# Mutations at an antibody interface with a Flavobacteriaceae thioredoxin reductase

Target, thioredoxin reductase from Flavobacteriaceae (possibly a single domain): MNTIDLYGADWCPDCQRAKAYLKENNIDFNFVDVDLDKEATAKVEDINKGKRIIPTIIINEKPYTNPDNSVLASVLGINEQGRVILYGADWCPDCQRAKVFTR

Starting antibody Fv: VH: QVQLVQSGAEVKKPGSSVKVSCKASGGSSDNLGISWVRQAPGQGLEWMGGIILFSGRANYAQKFQGRVTITADESTSTAYMELSSLRSEDTAVYYCARFEKKIRALAFWGQGTLVTVSS VL: DIVMTQSPDSLAVSLGERATINCKSSQSLYNIWLEKNVLAWYQQKPGQPPKLLIYWASKRASGVPDRFSGSGSGTDFTLTISSLQAEDVAVYYCQQNLFFRATFGQGTKVEIK

Backbone model:
């Protein structure tokens, strides 16, 4: 089970992209709003050598600065092409049919 | 009671710059933002940029990137808009408006500052 | 920048009749964090600053008469004045602010027929 903290803001396009990707893959995370928390802003700046770069996503205590979806997939074990990770996918009818072929 | 008080009208020569102030009073200071919107005579509204006073983060319309600078002083609840390299097309009424982050809209507007650019 | 296109550019409506103004965005205005479409409508009368009418596509601002309503989602939005009054003669603007980089539509002038 991954511990995921997303430091970001609701006006940020890259934050919206990251949230949409995590939600699409049924991955929960803790949101920390940097507009409401000066200590969170300071942490983001410390991680990013004084720069306020969002989203900054901490996965199992390791920070990732504005990771794209391919980095998220790699770190979180999300298979985007040709294969499907089927555990926890009972809500996907097509995934049910594919289980016999890809295990 | 929310009020936005802008600095007075200005007459400028081409090539110069103008700095307009907007002091916000009343209302909550939480998540206070100020946007700048201009309107040339007989034309529509044109968003120039805005700033969140708490964070000091400013965003600009692409058209004005490089010519406009928006700053703020959180302690006085005052925002400033500076437009450089003025030309006659910049003659307009310049409004500040209070951006309320919770509703994501410009809820309260100043009375406007006329800037006239003429030789 | 997100382009906002209003139609019509102007319309004339008889007193007491319905006025309908459309606004289309070049991309969806849905914000996944807020779970809202970040679209507002403003009214501007001659010589006055704009006044906020509608936010979140459909929520009336405080003090706005209930004859004003907003609808739509994604890229297609509508402002409706259900029974036009004389004081409603104005220019109406839609505005998106999805990512704190706002843009306005070109405006729609509403007149008494």
């Amino acid at each position: 089970m991954n511990t995921i903290d997303l430091y970001g803001a609701d006006w940020c396009p890259d934050c919206q992209r990251a949230k949409a990707y995590l939600k699409e893959n049924n991955i929960d995370f803790n949101f920390v709003d940097v507009d409401l928390d000066k200590e969170a802003t300071a942490k983001v700046e410390d991680i990013n050598k004084g720069k306020r770069i969002i989203p900054t996503i901490i996965i199992n205590e390791k920070p990732y600065t504005n990771p794209d979806n391919s980095v998220l997939a790699s770190v979180l074990g999300i298979n985007e092409q040709g294969r499907v990770i089927l555990y926890g996918a009972d809500w996907c009818p097509d995934c049910q049919r594919a289980k016999v072929f890809t295990r | 009671q929310v009020q936005l008080v802008q600095s007075g009208a200005e007459v400028k020569k081409p090539g110069s710059s103008v700095k307009v102030s907007c002091k916000a009073s009343g209302g909550s200071s939480d998540n206070l933002g100020i946007s700048w919107v201009r309107q040339a005579p007989g034309q529509g509204l044109e968003w120039m940029g805005g700033i969140i006073l708490f964070s000091g983060r400013a965003n600009y319309a692409q058209k004005f990137q490089g010519r406009v600078t928006i700053t703020a002083d959180e302690s006085t609840s005052t925002a400033y808009m500076e437009l450089s390299s003025l030309r006659s097309e910049d003659t307009a009424v310049y409004y500040c408006a209070r951006f309320e982050k919770k509703i994501r809209a410009l809820a309260f507007w100043g009375q406007g500052t006329l800037v006239t650019v003429s030789s | 920048d997100i382009v906002m296109t209003q139609s019509p550019d102007s319309l004339a409506v008889s007193l007491g009749e319905r006025a309908t103004i459309n606004c289309k965005s070049s991309q969806s205005l849905y914000n996944i964090w807020l779970e809202k479409n970040v679209l507002a409508w403003y009214q501007q009368k001659p010589g006055q600053p704009p006044k906020l009418l509608i936010y979140w596509a459909s929520k009336r601002a405080s003090g706005v008469p209930d004859r004003f309503s907003g609808s739509g989602s994604g890229t297609d939005f509508t402002l409706t004045i259900s029974s036009l009054q004389a004081e409603d003669v104005a220019v109406y603007y839609c505005q998106q602010n999805l990512f704190f980089r706002a843009t306005f539509g070109q405006g729609t002038k509403v007149e008494i027929k």

In the starting model, the VH loops faced an acidic patch formed by target D10, D33 and D35, with K38 and R52 nearby. VL CDR-L1 lay against a helical surface carrying target C15, Q16, K19 and A20, and both chains reached target W11. Binder residues are labelled VH or VL and numbered sequentially along each chain, without an antibody numbering scheme.

All structures and outcomes came from a structure prediction model, so real binding may differ. In each round, a script mutated the parent sequence, meaning the most favorable design up to that point, and the variant was compared with it.

## Round 1: VH R57->H

VH R57->H, in CDR-H2, was expected to enhance affinity and was carried forward. Histidine kept the arginine's contact with target W11. Elsewhere, VH S55 came to rest against target D35, and VH R104 gained packing and a hydrogen bond to the backbone of target D10. A shorter, largely neutral side chain may have sat more comfortably near the positive target R52.

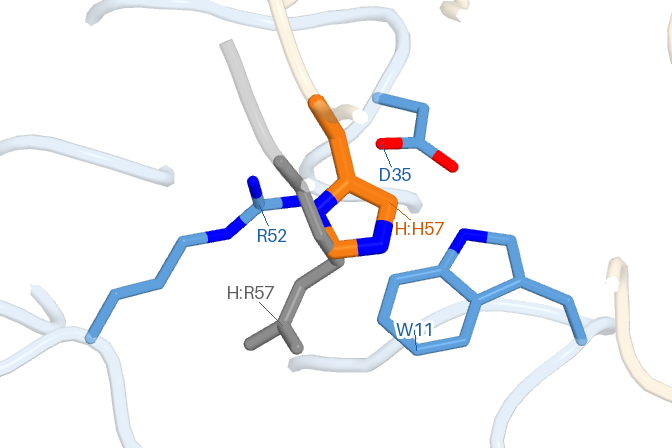
VH R57->H with target W11, D35 and R52, showing the old side chain in gray, the new one in orange and target residues in blue. In every panel, a dashed line is a polar contact in that particular model; the discussion ignores those that don't recur across predictions.

## Round 2: VH K101->P

With VH K101->P in CDR-H3, the modelled interface deteriorated sharply, and the parent sequence was kept. The lysine had formed salt bridges with target D10, D33 and D35, whereas the variant could not be placed reliably. Proline removes the charge and constrains the backbone, and either effect could explain the loss.

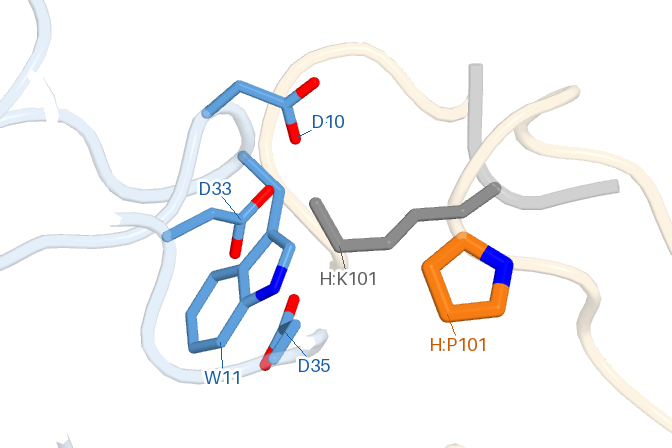
VH K101->P near target D10, W11, D33 and D35.

## Round 3: VL F100->E

VL F100->E, in CDR-L3, gave a variant expected to be a weaker binder, and it was set aside. Glutamate still touched target W11, though it offers less nonpolar surface than phenylalanine. VH K101 gained contact with target L36, but the hydrogen bonds from VH R104 to target D10 and from the VL I32 backbone to target Q16 were lost.

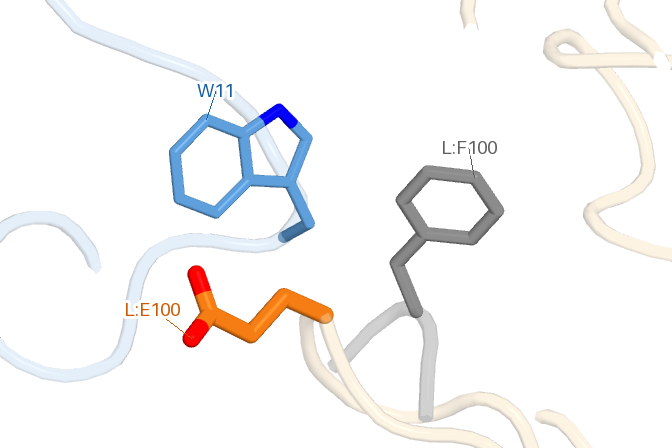
VL F100->E beside target W11.

## Round 4: VH K101->R and VL N31->D

Together, VH K101->R and VL N31->D were expected to reduce affinity, so neither was retained. Arginine preserved the lysine's salt bridges. In CDR-L1, VL N31 had hydrogen-bonded to the backbone of target D10, and the aspartate bonded to target Q16 instead. VL E35 gained a salt bridge with target K23, while VL I32 lost its bond to target Q16. The contacts pointed toward the VL mutation, without isolating it.

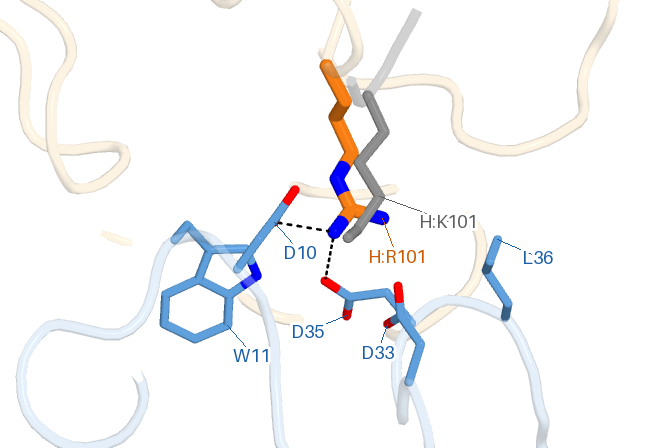
VH K101->R with target D10, W11, D33, D35 and L36.

## Round 5: VH F54->A, VH A107->D and VL W33->Y

The modelled interface improved greatly with VH F54->A, VH A107->D and VL W33->Y, and this variant became the parent sequence. In CDR-L1, tyrosine gave up the tryptophan's contacts with target L6 and F29 but stayed against D10, C15, Q16, K19 and F31. It also added a hydrogen bond to the backbone of target C15.

In CDR-H2, VH F54 had covered target D35 through K38, a mostly charged stretch that alanine only grazed. VH 107 had no lasting target contact as either residue, and the contacts gained in round 1 disappeared. The new hydrogen bond and the removal of a ring from a polar surface were both plausible contributors, but their effects could not be separated.

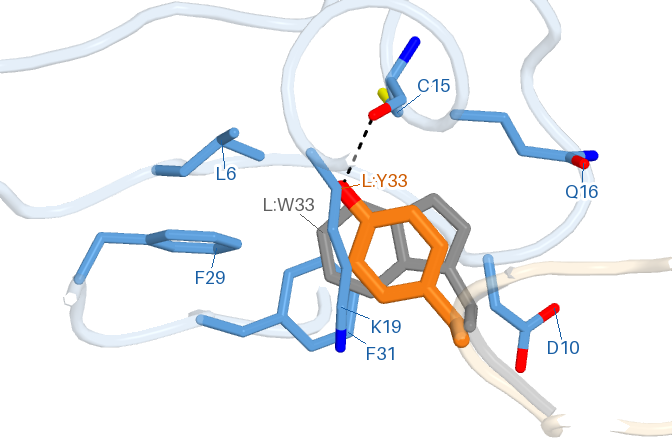
VL W33->Y among target L6, D10, C15, Q16, K19, F29 and F31.

## Round 6: VH H57->N and VL L34->V

The variant with VH H57->N and VL L34->V was expected to bind more weakly and was discarded. Histidine had rested against target W11, whereas asparagine only brushed W11 and R52. Both residues at VL 34 made marginal contact with target D10, leaving the lost ring contact as the likelier cause.

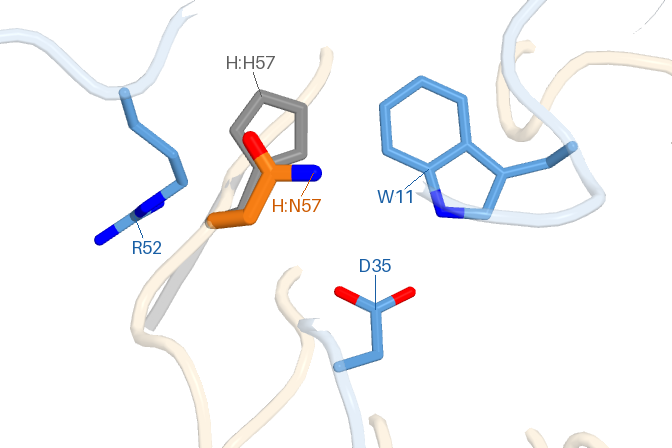
VH H57->N with target W11, D35 and R52.

## Round 7: VL N31->E and VL F99->Y

Combining VL N31->E with VL F99->Y was expected to reduce affinity severely, and the parent sequence stood. No dependable complex was obtained. Glutamate put a negative charge where asparagine had bonded to the backbone of target D10. In CDR-L3, tyrosine added a hydroxyl to a ring that had lain against target P13 and Q16. Either could have been disruptive.

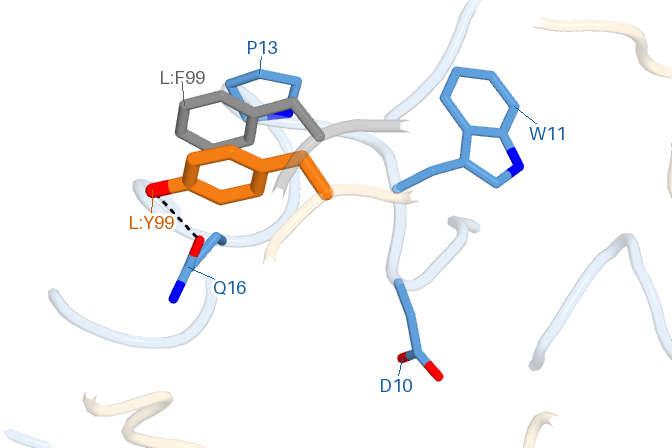
VL F99->Y near target D10, W11, P13 and Q16.

## Round 8: VH S55->A, VH G56->E and VL E35->H

VH S55->A, VH G56->E and VL E35->H produced a far poorer modelled interface and were dropped. In the parent sequence, the VH S55 backbone had bonded to target R52, VH G56 had skirted that residue, and VL E35 had lightly touched target K23. The variant's position was uncertain. Replacing glycine may have strained CDR-H2, but no mutation could be singled out.

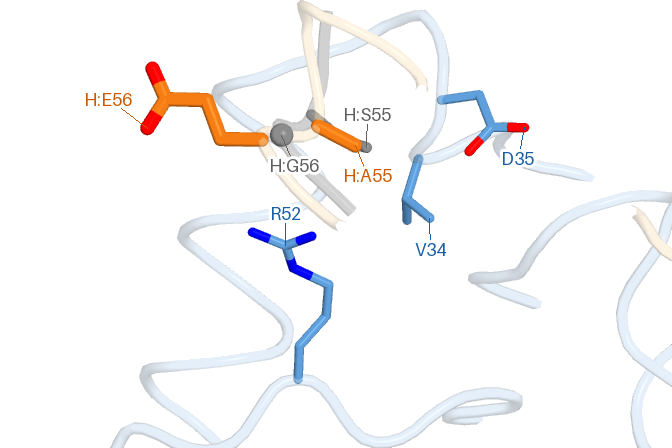
VH S55->A and G56->E, overlaid on the parent's pose, with target V34, D35 and R52.

## Round 9: VL N31->D

On its own, VL N31->D was expected to give a much weaker binder, and it was not kept. The model no longer settled on a binding mode. Aspartate matches asparagine in size, but it cannot donate a side-chain hydrogen bond to the backbone of target D10 and brings like charge near that residue. This reading also fitted rounds 4 and 7, although the milder loss in round 4 remained unexplained.

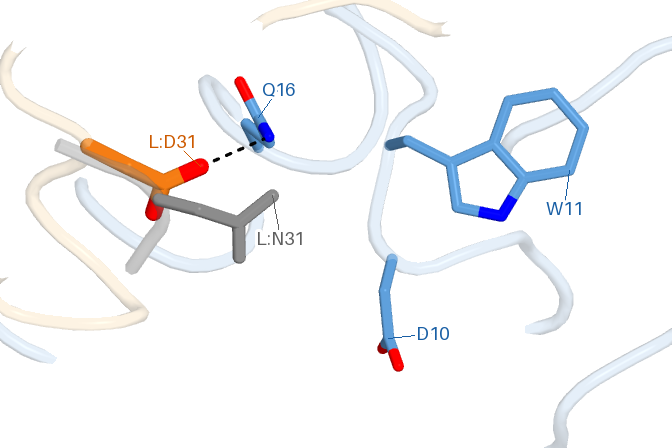
VL N31->D near target D10, W11 and Q16.

## Round 10: VL F100->R

The modelled interface deteriorated with VL F100->R, leaving the parent sequence unchanged. Arginine maintained contact with target W11, but VH H57 lost its own contact there and VL F99 withdrew from target Q16. As in round 3, replacing the ring with a charged side chain appeared to disturb other contacts.

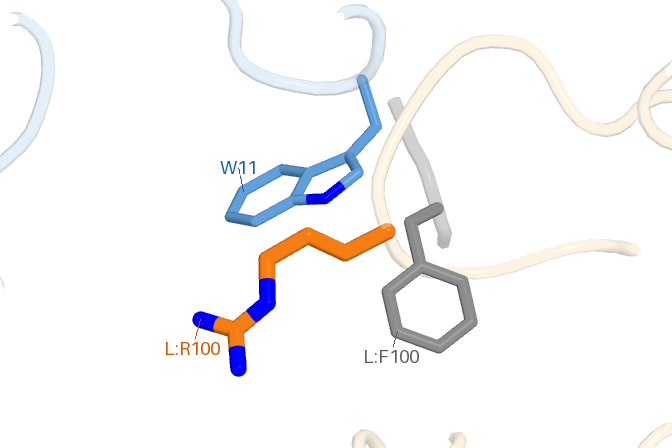
VL F100->R beside target W11.

## Round 11: VL Y33->W and VL F99->H

A large drop in affinity was predicted for VL Y33->W with VL F99->H, and the pair was rejected. Tryptophan recovered target L6 and F29 but lacked the hydrogen bond to the target C15 backbone. Histidine stayed against target P13 and bonded to Q16 and the W11 backbone. These additions did not compensate, perhaps because the tyrosine's bond or the phenylalanine's nonpolar face mattered more.

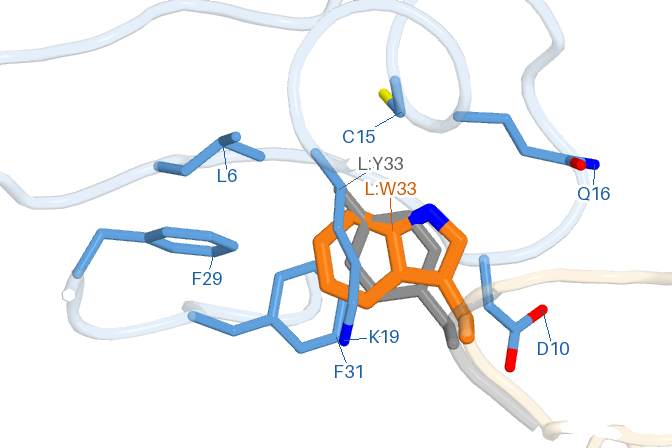
VL Y33->W among target L6, D10, C15, Q16, K19, F29 and F31.

## Round 12: VL I32->L, VL F100->E and VL R101->N

VL I32->L, VL F100->E and VL R101->N left expected affinity essentially unchanged and were not adopted. Leucine kept the isoleucine's packing against target Q16, K19 and A20 and added backbone hydrogen bonds to Q16 and K19. VL E100 still met target W11, and VL 101 stayed out of regular contact. VL F99 gained target W11 and C12, while VH H57 lost target W11 and VL Y33 lost its packing against target Q16. Gains and losses may have cancelled.

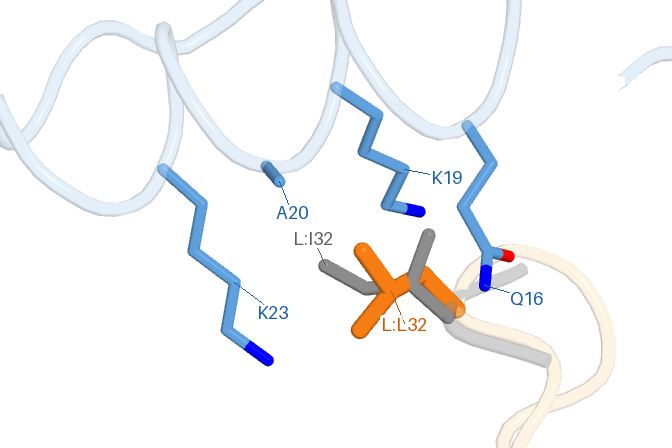
VL I32->L with target Q16, K19, A20 and K23.

## Round 13: VL F99->M

The VL F99->M variant was expected to be a far weaker binder and went no further. Phenylalanine had lain against target P13 and Q16, and with methionine no reliable placement emerged. Because methionine is also hydrophobic, the flat, rigid shape of the ring probably mattered too.

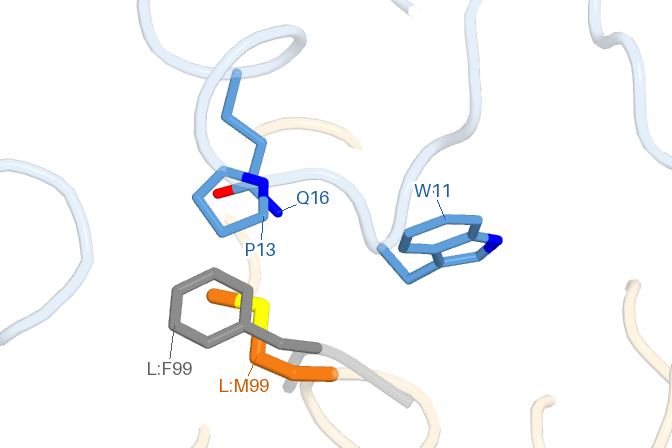
VL F99->M near target W11, P13 and Q16.

## Round 14: VH S55->T and VL F100->E

VH S55->T with VL F100->E was expected to enhance affinity, and both mutations entered the parent sequence. Serine had bonded through its backbone to target R52. Threonine instead bonded to the backbone of target D35 and nestled against D35, L36, D37 and K38. VH A54 reached target L36, and VH H57 left target W11 to bond with D35 and touch T41.

VL E100 remained against target W11, while VL F99 lost target Q16. Since the glutamate alone had been unfavorable in an earlier background, the threonine and the resettled CDR-H2 were the likelier source of the gain.

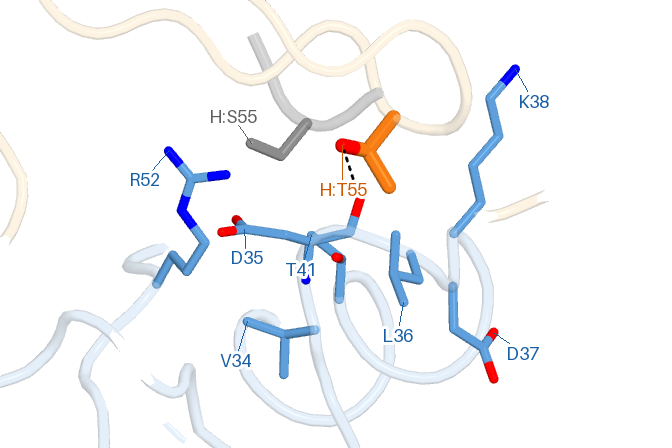
VH S55->T with target V34, D35, L36, D37, K38, T41 and R52.

## Round 15: VH H57->R and VL I32->L

With VH H57->R and VL I32->L, the modelled interface deteriorated markedly, and neither was carried forward. Histidine had hydrogen-bonded to target D35 and R52. Arginine formed a salt bridge with target D35 and touched W11, but placed its charge close to R52. Leucine lost the packing against target K19, and VL Y33 lost its bond to target C15. Repulsion by target R52 would agree with round 1, though the CDR-L1 changes may also have contributed.

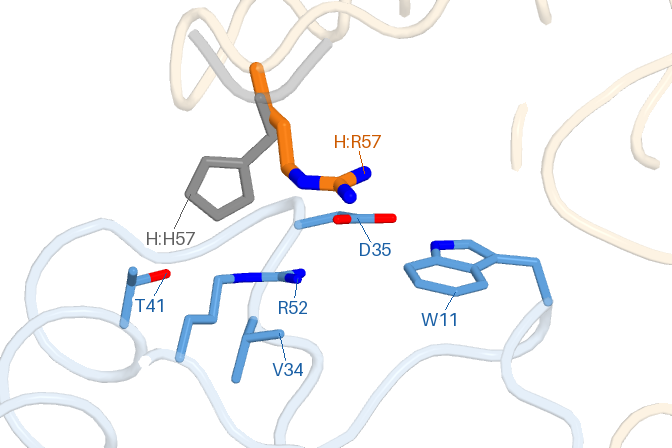
VH H57->R with target W11, V34, D35, T41 and R52.

## Round 16: VH R104->D, VL L98->G and VL F99->Y

The combination of VH R104->D, VL L98->G and VL F99->Y was expected to reduce affinity greatly and was abandoned. Its binding mode was unresolved. Aspartate reversed the CDR-H3 charge that had paired with target D10, glycine removed a side chain skimming target D10, W11 and Q16, and tyrosine altered the ring against target P13. Any of these might have been responsible.

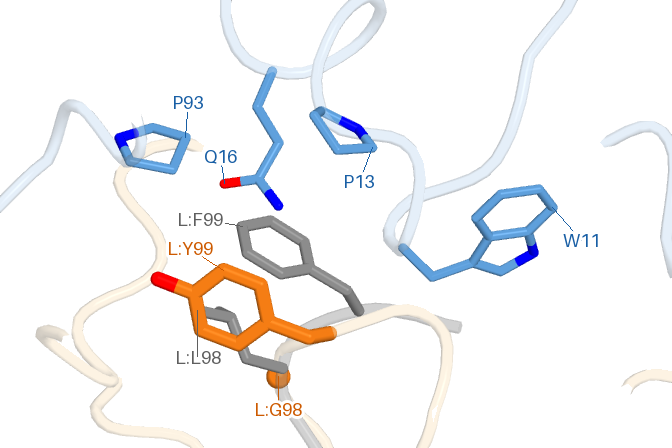
VL F99->Y and L98->G, overlaid on the parent's pose, with target W11, P13, Q16 and P93.

## Round 17: VL Y30->F

Little change in affinity was expected from VL Y30->F, and the tyrosine was retained. Both residues made only glancing contact with target Q16, suggesting that the hydroxyl contributed little at this CDR-L1 position.

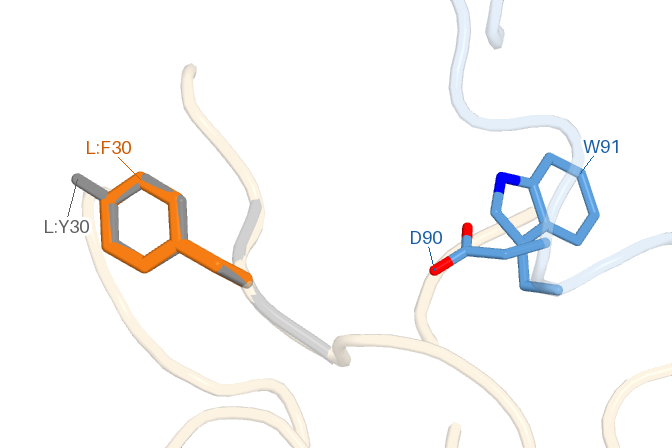
VL Y30->F with target D90 and W91.

## Round 18: VL F99->R

VL F99->R made the modelled interface much worse, and the parent sequence was kept. The variant could not be positioned with confidence. A flexible, charged side chain was presumably a poor substitute for the ring against target P13, in line with the other replacements there.

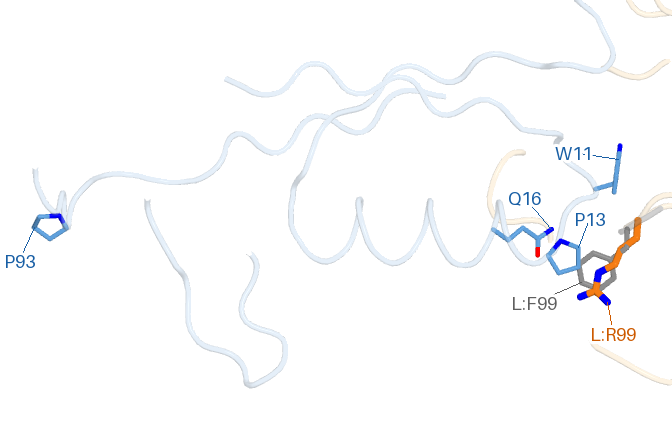
VL F99->R near target W11, P13, Q16 and P93.

## Resulting design

The best design overall came from round 14: VH: QVQLVQSGAEVKKPGSSVKVSCKASGGSSDNLGISWVRQAPGQGLEWMGGIILATGHANYAQKFQGRVTITADESTSTAYMELSSLRSEDTAVYYCARFEKKIRALDFWGQGTLVTVSS VL: DIVMTQSPDSLAVSLGERATINCKSSQSLYNIYLEKNVLAWYQQKPGQPPKLLIYWASKRASGVPDRFSGSGSGTDFTLTISSLQAEDVAVYYCQQNLFERATFGQGTKVEIK

It carried VH F54->A, S55->T, R57->H and A107->D, with VL W33->Y and F100->E. Its interface was modelled with confidence, and it was expected to be a much stronger binder than the starting Fv.

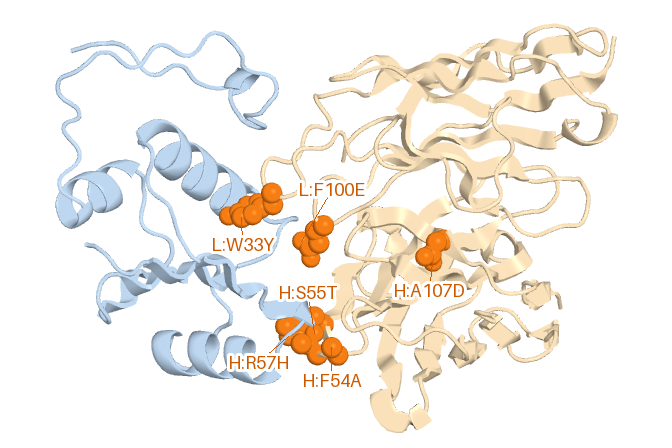
The whole final complex, with the target in pale blue, the binder in pale orange and side chains that differ from the start as orange spheres.

## What the predictions favored

At the acidic patch, the predictions favored positive side chains, with VH K101 pairing with target D10 and D33 and VH R104 with target D10. Beside them, VL 31 suited a neutral hydrogen-bond donor, asparagine, directed at the target D10 backbone.

On the helical surface, the favored residues were VL I32 against target Q16, K19 and A20, and VL Y33 bonding to the target C15 backbone, although the tyrosine was never tested alone. VL E35 added a salt bridge with target K23. Target P13 called for phenylalanine at VL 99, where every variant with a replacement fared far worse.

Around target D35 through K38, the preferred design used compact CDR-H2 residues: VH A54, a hydrogen-bonding VH T55, and VH H57 linking target D35 and R52. The VL Y30 hydroxyl appeared dispensable, and glutamate at VL 100 was tolerated only alongside other mutations.

The predictions argued against acidic residues at VL 31, proline at VH 101 and any tested substitute for VL F99, and more tentatively against an acid at VH 104 or an arginine at VH 57 beside target R52.